# Editing a minibinder against a Cardinium Fe-S metabolism protein

The target is the Fe-S metabolism associated domain-containing protein from Cardinium.

Target sequence: MVKIAYKTTYKTICQHQDQIIDAFTTFSGDRVAMLDYLIDLGDTLAPMDTFYKTDHYLVQGCMSKVWVADVLIEKQLFFQADSNTAITKGLISLLLKVLSGQSVQDIIEADLYFIETIGINALIGFQRASGLAHMIKTLKIRALENNHIICHA

Starting binder sequence: MTEEDRTFRALDMLIFGILAALWGGATKQQAIDEGKRNHGHSMSDEEIKELVRLVGKQVVVRKKQRQ

Structure prediction before any mutation:
Amino acid sequence: MVKIAYKTTYKTICQHQDQIIDAFTTFSGDRVAMLDYLIDLGDTLAPMDTFYKTDHYLVQGCMSKVWVADVLIEKQLFFQADSNTAITKGLISLLLKVLSGQSVQDIIEADLYFIETIGINALIGFQRASGLAHMIKTLKIRALENNHIICHA
Amino acid sequence: MTEEDRTFRALDMLIFGILAALWGGATKQQAIDEGKRNHGHSMSDEEIKELVRLVGKQVVVRKKQRQ
């Protein structure tokens, strides 16, 4: 059996969140720098093929367009995403750094404490905080759907 | 961007490229050849072939769910 050694599964969901917290802490509360960093993170997302930019992959409840695709590789769930706005693209990039490639069960059970710890909702404002919650819900629903497949396959 | 981030990004591009290709009617060999062309410097032929196999299983599952 071929081992895929370069996946994010070498770090746990908690380890990824702690890395993100440490990175944002270096800005010492400078909101402009934190927003710039968030936008820069969005620019690191892998390009999303236009094949995925359809209503089927669209996240519901976001003011900006956000597309999320997923594929189950054994018991690990991988995500790809894009958005048409820079801040929202940064937000989904953070969620993917934490969750993509993790076990389905770990994604379902995840507590995303980095959001409160960094103060992301205050940084991005109320409307975008609502969209962030819908993005999280979507990722967890995809994990639940894939867990059903694993359990009944 | 860290080396870990670059590795994850490359893996992400490979996986979702395979999915799009197979869904669109590419053969497994065509998806393998594309993967080797784009990622052969960072992933072995065996890893690419195995990913095509695993993603292919998901394509079958998803097409079965449609009908």
């Amino acid at each position: 059996m071929v081992k895929i050694a370069y996946k994010t599964t070498y770090k746990t969901i908690c380890q990824h969140q702690d890395q993100i917290i440490d990175a944002f802490t270096t800005f010492s509360g400078d909101r402009v720098a934190m927003l710039d960093y968030l936008i820069d993170l969005g620019d690191t997302l892998a390009p999303m093929d236009t094949f995925y930019k359809t209503d089927h992959y669209l996240v519901q409840g976001c003011m900006s367009k956000v597309w999320v695709a997923d594929v189950l590789i054994e018991k690990q769930l991988f995500f790809q995403a894009d958005s048409n706005t820079a801040i929202t693209k940064g937000l989904i990039s953070l969620l993917l750094k934490v969750l993509s490639g993790q076990s389905v069960q770990d994604i379902i059970e995840a507590d995303l404490y980095f959001i409160e710890t960094i103060g992301i909702n205050a940084l991005i404002g109320f409307q975008r905080a609502s969209g962030l919650a819908h993005m999280i819900k979507t990722l967890k629903i995809r994990a639940l759907e894939n867990n059903h497949i694993i359990c009944h396959a | 961007m860290t080396e870990e981030d670059r590795t994850f990004r490359a893996l992400d591009m490979l996986i979702f490229g395979i999915l799009a290709a197979l869904w669109g009617g590419a053969t497994k060999q065509q998806a393998i050849d594309e993967g080797k062309r784009n990622h052969g410097h960072s992933m072995s032929d065996e890893e690419i072939k195995e990913l095509v196999r695993l993603v292919g299983k998901q394509v079958v599952v998803r097409k079965k769910q449609r009908q």

All structures and outcomes here are computer predictions, not laboratory measurements.

## 1. E47S

Problem: The starting binder is our reference, the design to beat. Its Glu47, in helix 3, rests against target Val2. What does E47S do?

Solution: Predicted binding is about the same, so the reference stays. Ser47 only grazes target Met1 and Val2, suggesting that the original contact contributes little.

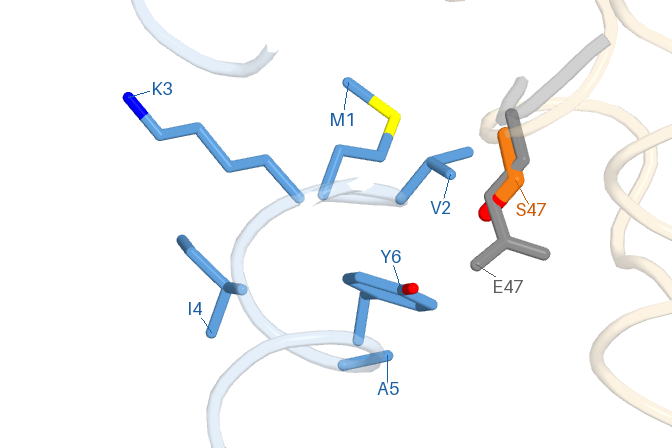
E47S with target Met1 through Tyr6, showing the old side chain in gray, the new one in orange and target residues in blue. In every panel, a dashed line is a polar contact in that particular model; the text counts only contacts that most of the models share.

## 2. R62F

Problem: Binder Arg62, in helix 3, forms a salt bridge with target Asp70 and hydrogen-bonds to its backbone. How does R62F fare?

Solution: The variant has weaker predicted binding and is dropped. Phe62 merely brushes target Ile149. A phenyl ring offers neither positive charge nor a hydrogen-bond donor, which probably explains the loss.

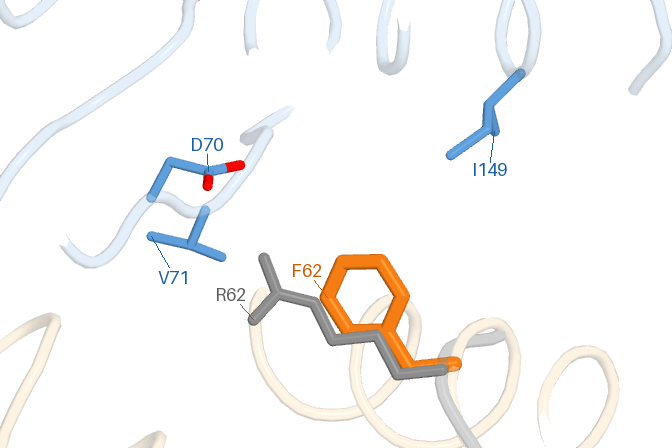
R62F with target Asp70, Val71 and Ile149.

## 3. L51I

Problem: Binder Leu51, in helix 3, lies against target Ile4. What follows from L51I?

Solution: Predicted binding hardly changes, and the reference stands. Ile51 keeps the hydrophobic contact, so either shape seems acceptable. Contacts gained at binder Phe8 and Glu47 may offset those lost at Gln58.

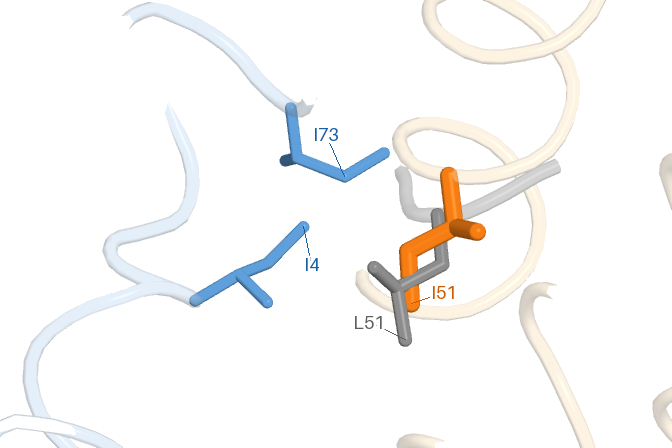
L51I with target Ile4 and Ile73.

## 4. D5Y

Problem: Binder Asp5, in helix 1, forms a salt bridge with target Lys97. What happens with D5Y?

Solution: Predicted binding is far weaker, and Asp5 stays. The variant cannot be placed reliably on the target. Trading a small, negative partner for a bulky neutral ring plausibly removes an anchor.

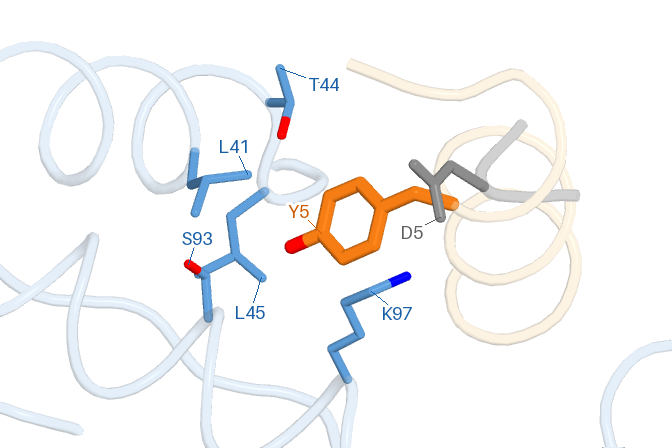
D5Y with target Thr44, Leu45 and Lys97.

## 5. L19I

Problem: Binder Leu19, in helix 1, contacts target Tyr52. How does L19I compare?

Solution: Much weaker predicted binding rules out this edit. Ile19 touches target Tyr52 and Val71, while binder Ala20 loses its packing against target Tyr52 and meets Asp49. These contacts hardly explain so large a drop. Isoleucine's branch beside the backbone may disturb the helix or its seating.

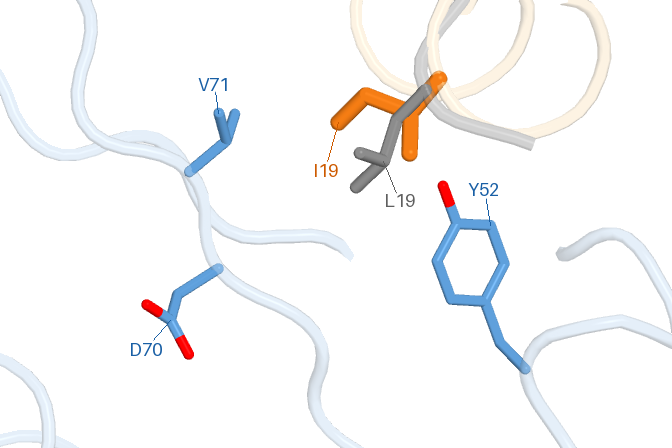
L19I with target Tyr52, Asp70 and Val71.

## 6. D5H and F8V

Problem: In binder helix 1, Asp5 pairs with target Lys97, and Phe8 touches target Thr8. What do D5H and F8V do together?

Solution: They make predicted binding far weaker, and neither is kept. His5 has no stable partner, Val8 meets target Lys7, and binder Glu4, Leu11 and Gln58 lose contacts. The missing Asp5 salt bridge is a plausible cause, consistent with D5Y, but either edit could contribute.

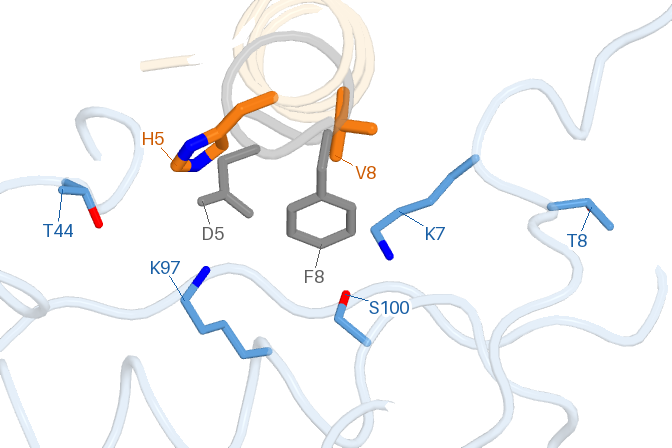
D5H and F8V with target Lys7, Thr8 and Lys97.

## 7. S42V and M43F

Problem: Binder Ser42, in helix 2, grazes target Tyr6, while Met43, in the binder's following loop, has no lasting target contact. What comes of S42V with M43F?

Solution: Predicted binding is stronger, and this variant becomes the reference. Neither new residue holds onto the target. However, binder Phe8 gains target Phe78, and binder Glu47 gains target Ile4 and a salt bridge to Lys7. The pair may act indirectly, by adjusting the binder's own packing.

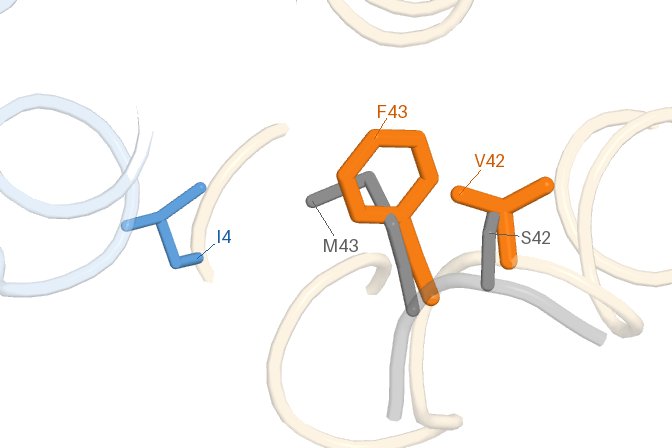
S42V and M43F with target Ile4.

## 8. F8I and R9L

Problem: Binder Phe8 touches target Thr8, Phe78 and Ser100. Its neighbor Arg9 contacts target Ala46 and hydrogen-bonds to the Thr44 backbone. How do F8I and R9L fare?

Solution: The pair gives weaker predicted binding and is set aside. Ile8 retains only target Thr8, and Leu9 only target Ala46. Leucine's side chain cannot donate arginine's hydrogen bond, which may matter, though the two effects are not separated.

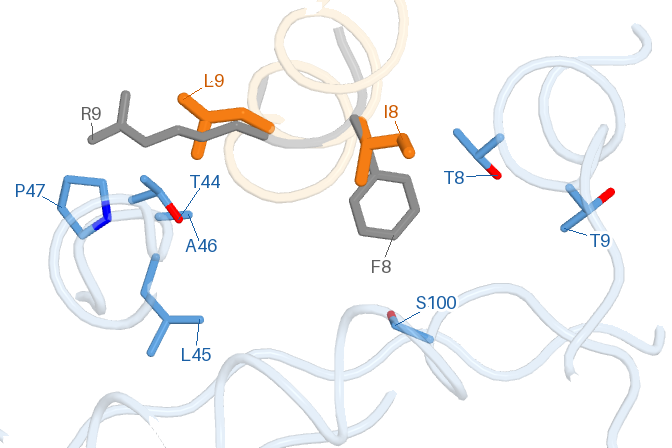
F8I and R9L with target Thr8, Thr44, Ala46 and Ser100.

## 9. E4V and I15F

Problem: In binder helix 1, Glu4 touches target Tyr10 and forms a salt bridge with Lys11. Binder Ile15 meets target Phe78. What do E4V and I15F do?

Solution: Predicted binding becomes much weaker, so both are discarded. No dependable arrangement of the complex emerges. Lost charge pairing, crowding by the new ring, or both could be responsible.

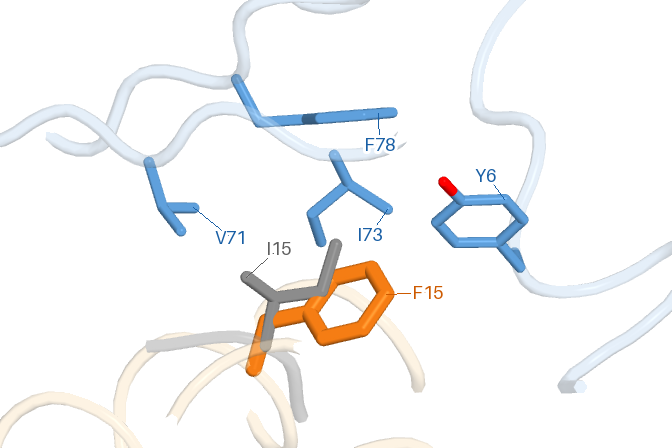
I15F with target Tyr6, Val71, Ile73 and Phe78.

## 10. F16V and L51R

Problem: Binder Phe16, in helix 1, sits among target Tyr52 and strand residues Ala69 to Val71 and Phe78 to Gln80. Binder Leu51 touches target Ile4. What follows from F16V with L51R?

Solution: The reference stays, since predicted binding is far weaker. The binder's placement becomes uncertain. Valine may underfill the pocket, and arginine may bring charge into a hydrophobic contact.

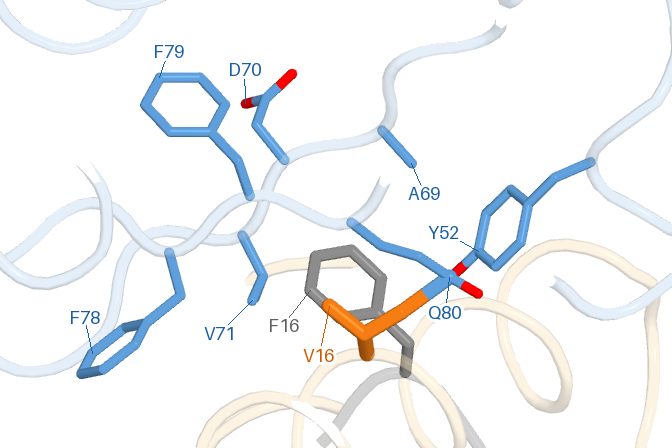
F16V with target Tyr52, Val71, Phe78 and Gln80.

## 11. F8T

Problem: Binder Phe8 lies against target Thr8, Phe78 and Ser100. What does F8T do alone?

Solution: Predicted binding holds roughly level, and the reference is unchanged. The new threonine just skims target Thr8, and binder Asp12 stops packing against target Gln80. The ring appears dispensable despite its contacts.

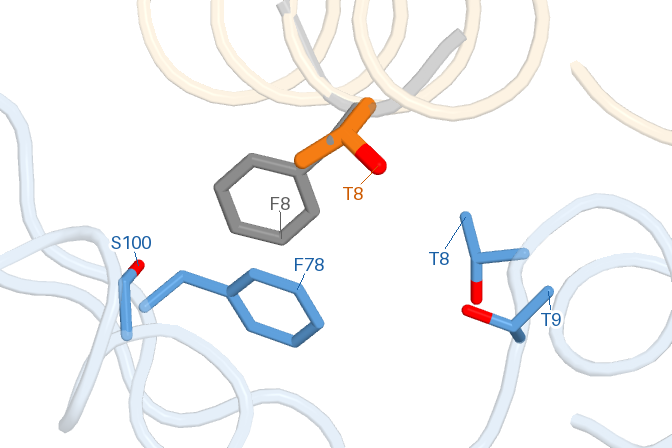
F8T with target Thr8, Thr9, Phe78 and Ser100.

## 12. V55R

Problem: Binder Val55, in helix 3, only just reaches target Ile73. How does V55R fare?

Solution: Far weaker predicted binding excludes it. Without a reliable bound structure, its contacts are unknown. A long, charged side chain may fit poorly in a space suited to compact, nonpolar valine.

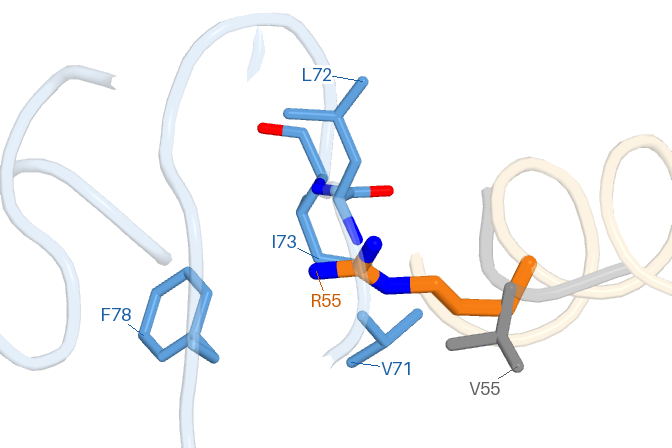
V55R laid onto the reference's pose, with target Val71, Leu72, Ile73 and Phe78.

## 13. M13Y and F16K

Problem: In binder helix 1, Met13 touches target Pro47, and Phe16 fills the pocket beside target Tyr52. What happens with M13Y and F16K?

Solution: Predicted binding is much weaker, and neither edit carries forward. The binder finds no convincing position. Burying lysine's charge would probably be costly, although the tyrosine may also interfere.

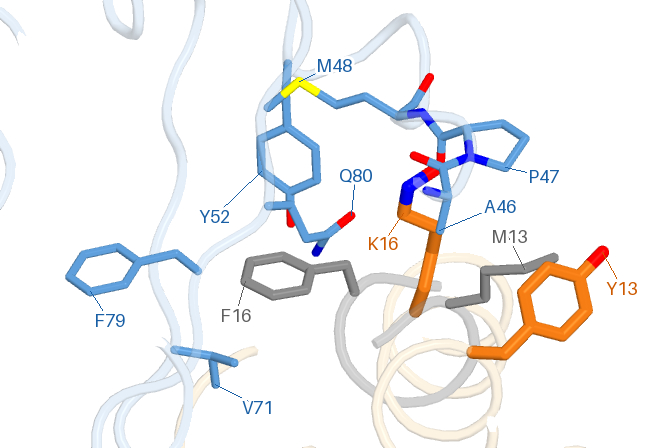
M13Y and F16K with target Pro47, Tyr52, Val71 and Gln80.

## 14. V55T

Problem: Binder Val55 lightly touches target Ile73. What is the effect of V55T, which replaces a methyl with a hydroxyl?

Solution: It leaves predicted binding weaker, so valine stays. Thr55 keeps the light contact, and binder Gln58 gains a hydrogen bond to the target's Leu72 backbone. Together with V55R, this suggests that the position prefers a nonpolar side chain.

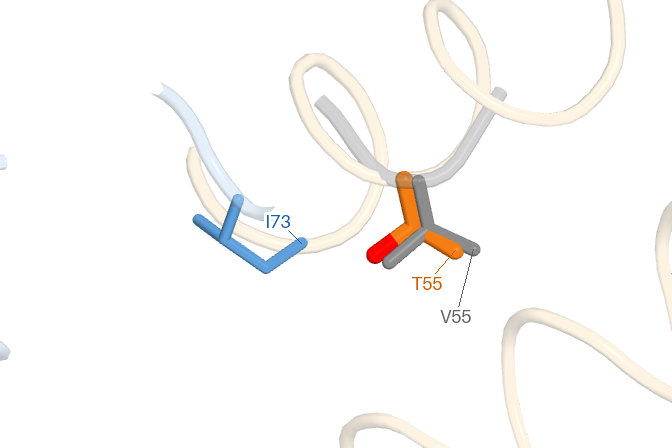
V55T with target Ile73.

## 15. F16W and Q58M

Problem: Binder Phe16 occupies its pocket, while Gln58, in binder helix 3, contacts target Val71 and Leu72. How do F16W and Q58M compare?

Solution: With far weaker predicted binding, the variant is dropped. Met58 keeps the same partners, but Trp16 loses target Phe78, and binder Asp5 loses its salt bridge. The larger ring might shift helix 1, though neither edit is tested alone.

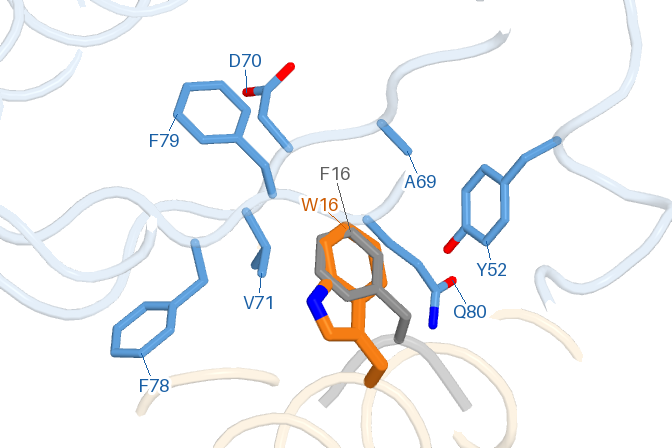
F16W with target Tyr52, Val71, Phe78 and Gln80.

## 16. L19F

Problem: In the current reference, binder Leu19 touches target Tyr52 and Val71. What does L19F do?

Solution: Predicted binding is far stronger, making this the new reference. Phe19 keeps both partners and adds target Phe51. Elsewhere, binder Arg66 gains target His56, while binder Glu47 loses its salt bridge. A flat ring likely complements this aromatic patch better than leucine or isoleucine does.

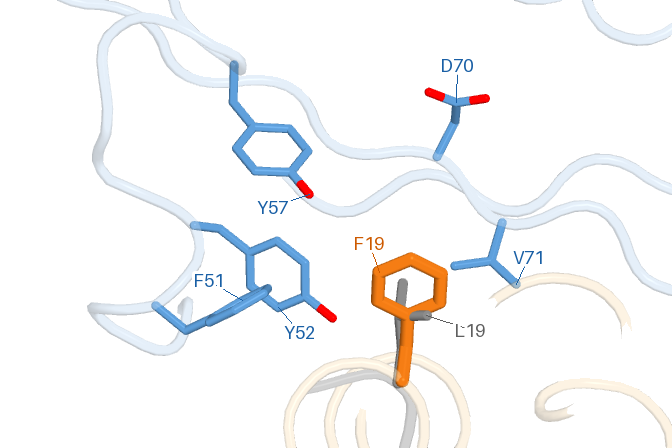
L19F with target Phe51, Tyr52 and Val71.

## 17. F16Y

Problem: Binder Phe16 nestles against the target's strands, including Phe78, and makes a backbone hydrogen bond with target Tyr52. What happens when F16Y adds a hydroxyl?

Solution: The result is much weaker predicted binding, so Phe16 remains. Tyr16 hydrogen-bonds to the backbone of target Ala69, Val71, Phe78 and Gln80, but loses its packing against Phe78. The new bonds may not repay the cost of stripping water from the hydroxyl and fitting it into the pocket.

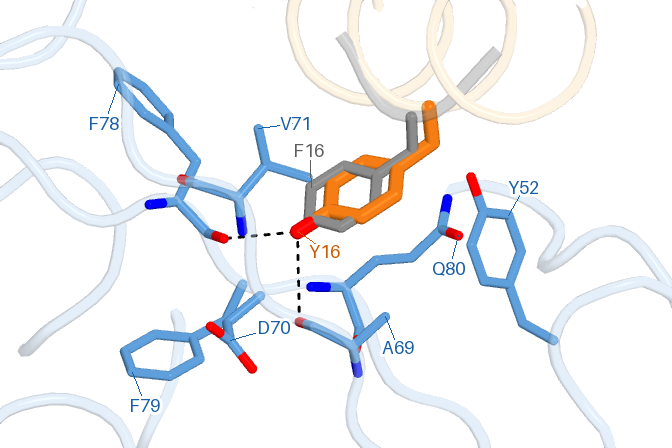
F16Y with target Ala69, Val71, Phe78 and Gln80.

## 18. E4H and F16M

Problem: Binder Glu4 now only brushes target Lys11, and binder Phe16 retains its pocket contacts. What comes of E4H with F16M?

Solution: Predicted binding turns far weaker, and both edits are dropped. His4 hydrogen-bonds to the target's Thr9 backbone, Met16 keeps all of phenylalanine's partners, and binder Ile15 loses target Ile73. The contacts explain little. Flexible methionine might fill the pocket less snugly, but E4H could also contribute.

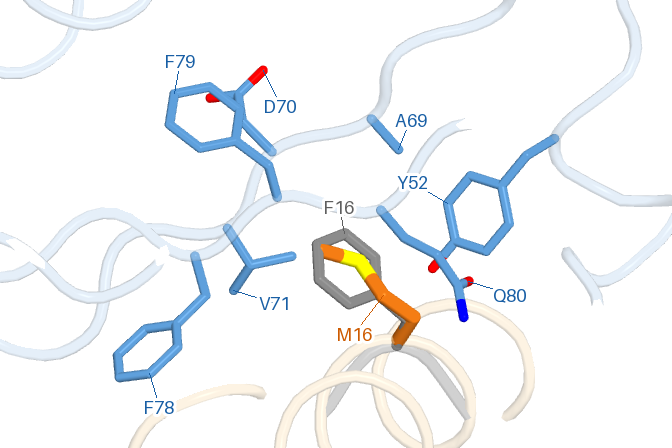
F16M with target Tyr52, Val71, Phe78 and Gln80.

## 19. F8S and R66L

Problem: Binder Phe8 touches target Phe78 and Ser100. Arg66, in binder helix 3, hydrogen-bonds to target His56 and Tyr57. How do F8S and R66L fare?

Solution: Predicted binding is essentially unchanged, and the reference stands. Neither new residue maintains a target contact, so both original side chains seem optional, in agreement with F8T.

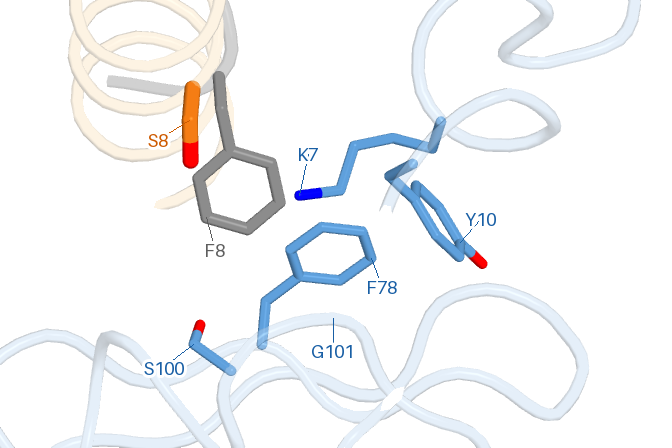
F8S with target Phe78, Ser100 and Gly101.

## What this target wants from a binder

The best design carries L19F, S42V and M43F, and its predicted binding is far stronger than the starting binder's.

Final binder sequence: MTEEDRTFRALDMLIFGIFAALWGGATKQQAIDEGKRNHGHVFSDEEIKELVRLVGKQVVVRKKQRQ

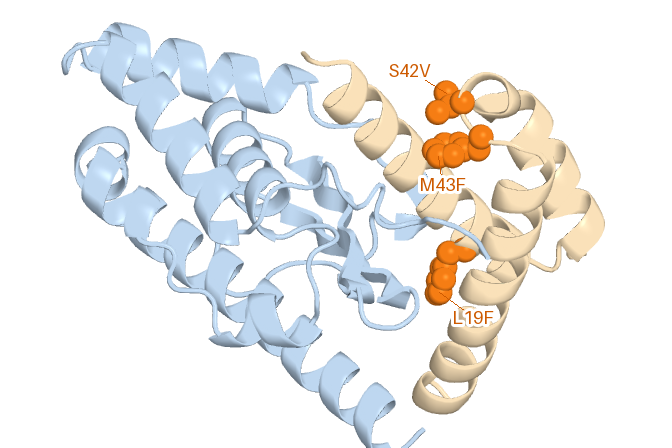
The final complex, with the target pale blue, the binder pale orange and the side chains changed by L19F, S42V and M43F as orange spheres.

The predictions favor two phenylalanines on binder helix 1: Phe16 in the pocket between target Tyr52 and the strands, and Phe19 against target Phe51, Tyr52 and Val71. They also favor complementary charges, with acidic binder Asp5 facing target Lys97 and basic binder Arg62 facing target Asp70.

Elsewhere on the binder, they favor compact, nonpolar Val55, leucine or isoleucine at 51, and Val42 with Phe43 as a pair. Arg9 may be worth keeping, while positions 8, 47 and 66 appear more forgiving.

The predictions argue against removing either favored charge, placing isoleucine at binder position 19, or making position 55 polar. Every variant that replaces Phe16 has far weaker predicted binding, although only tyrosine is tested there alone.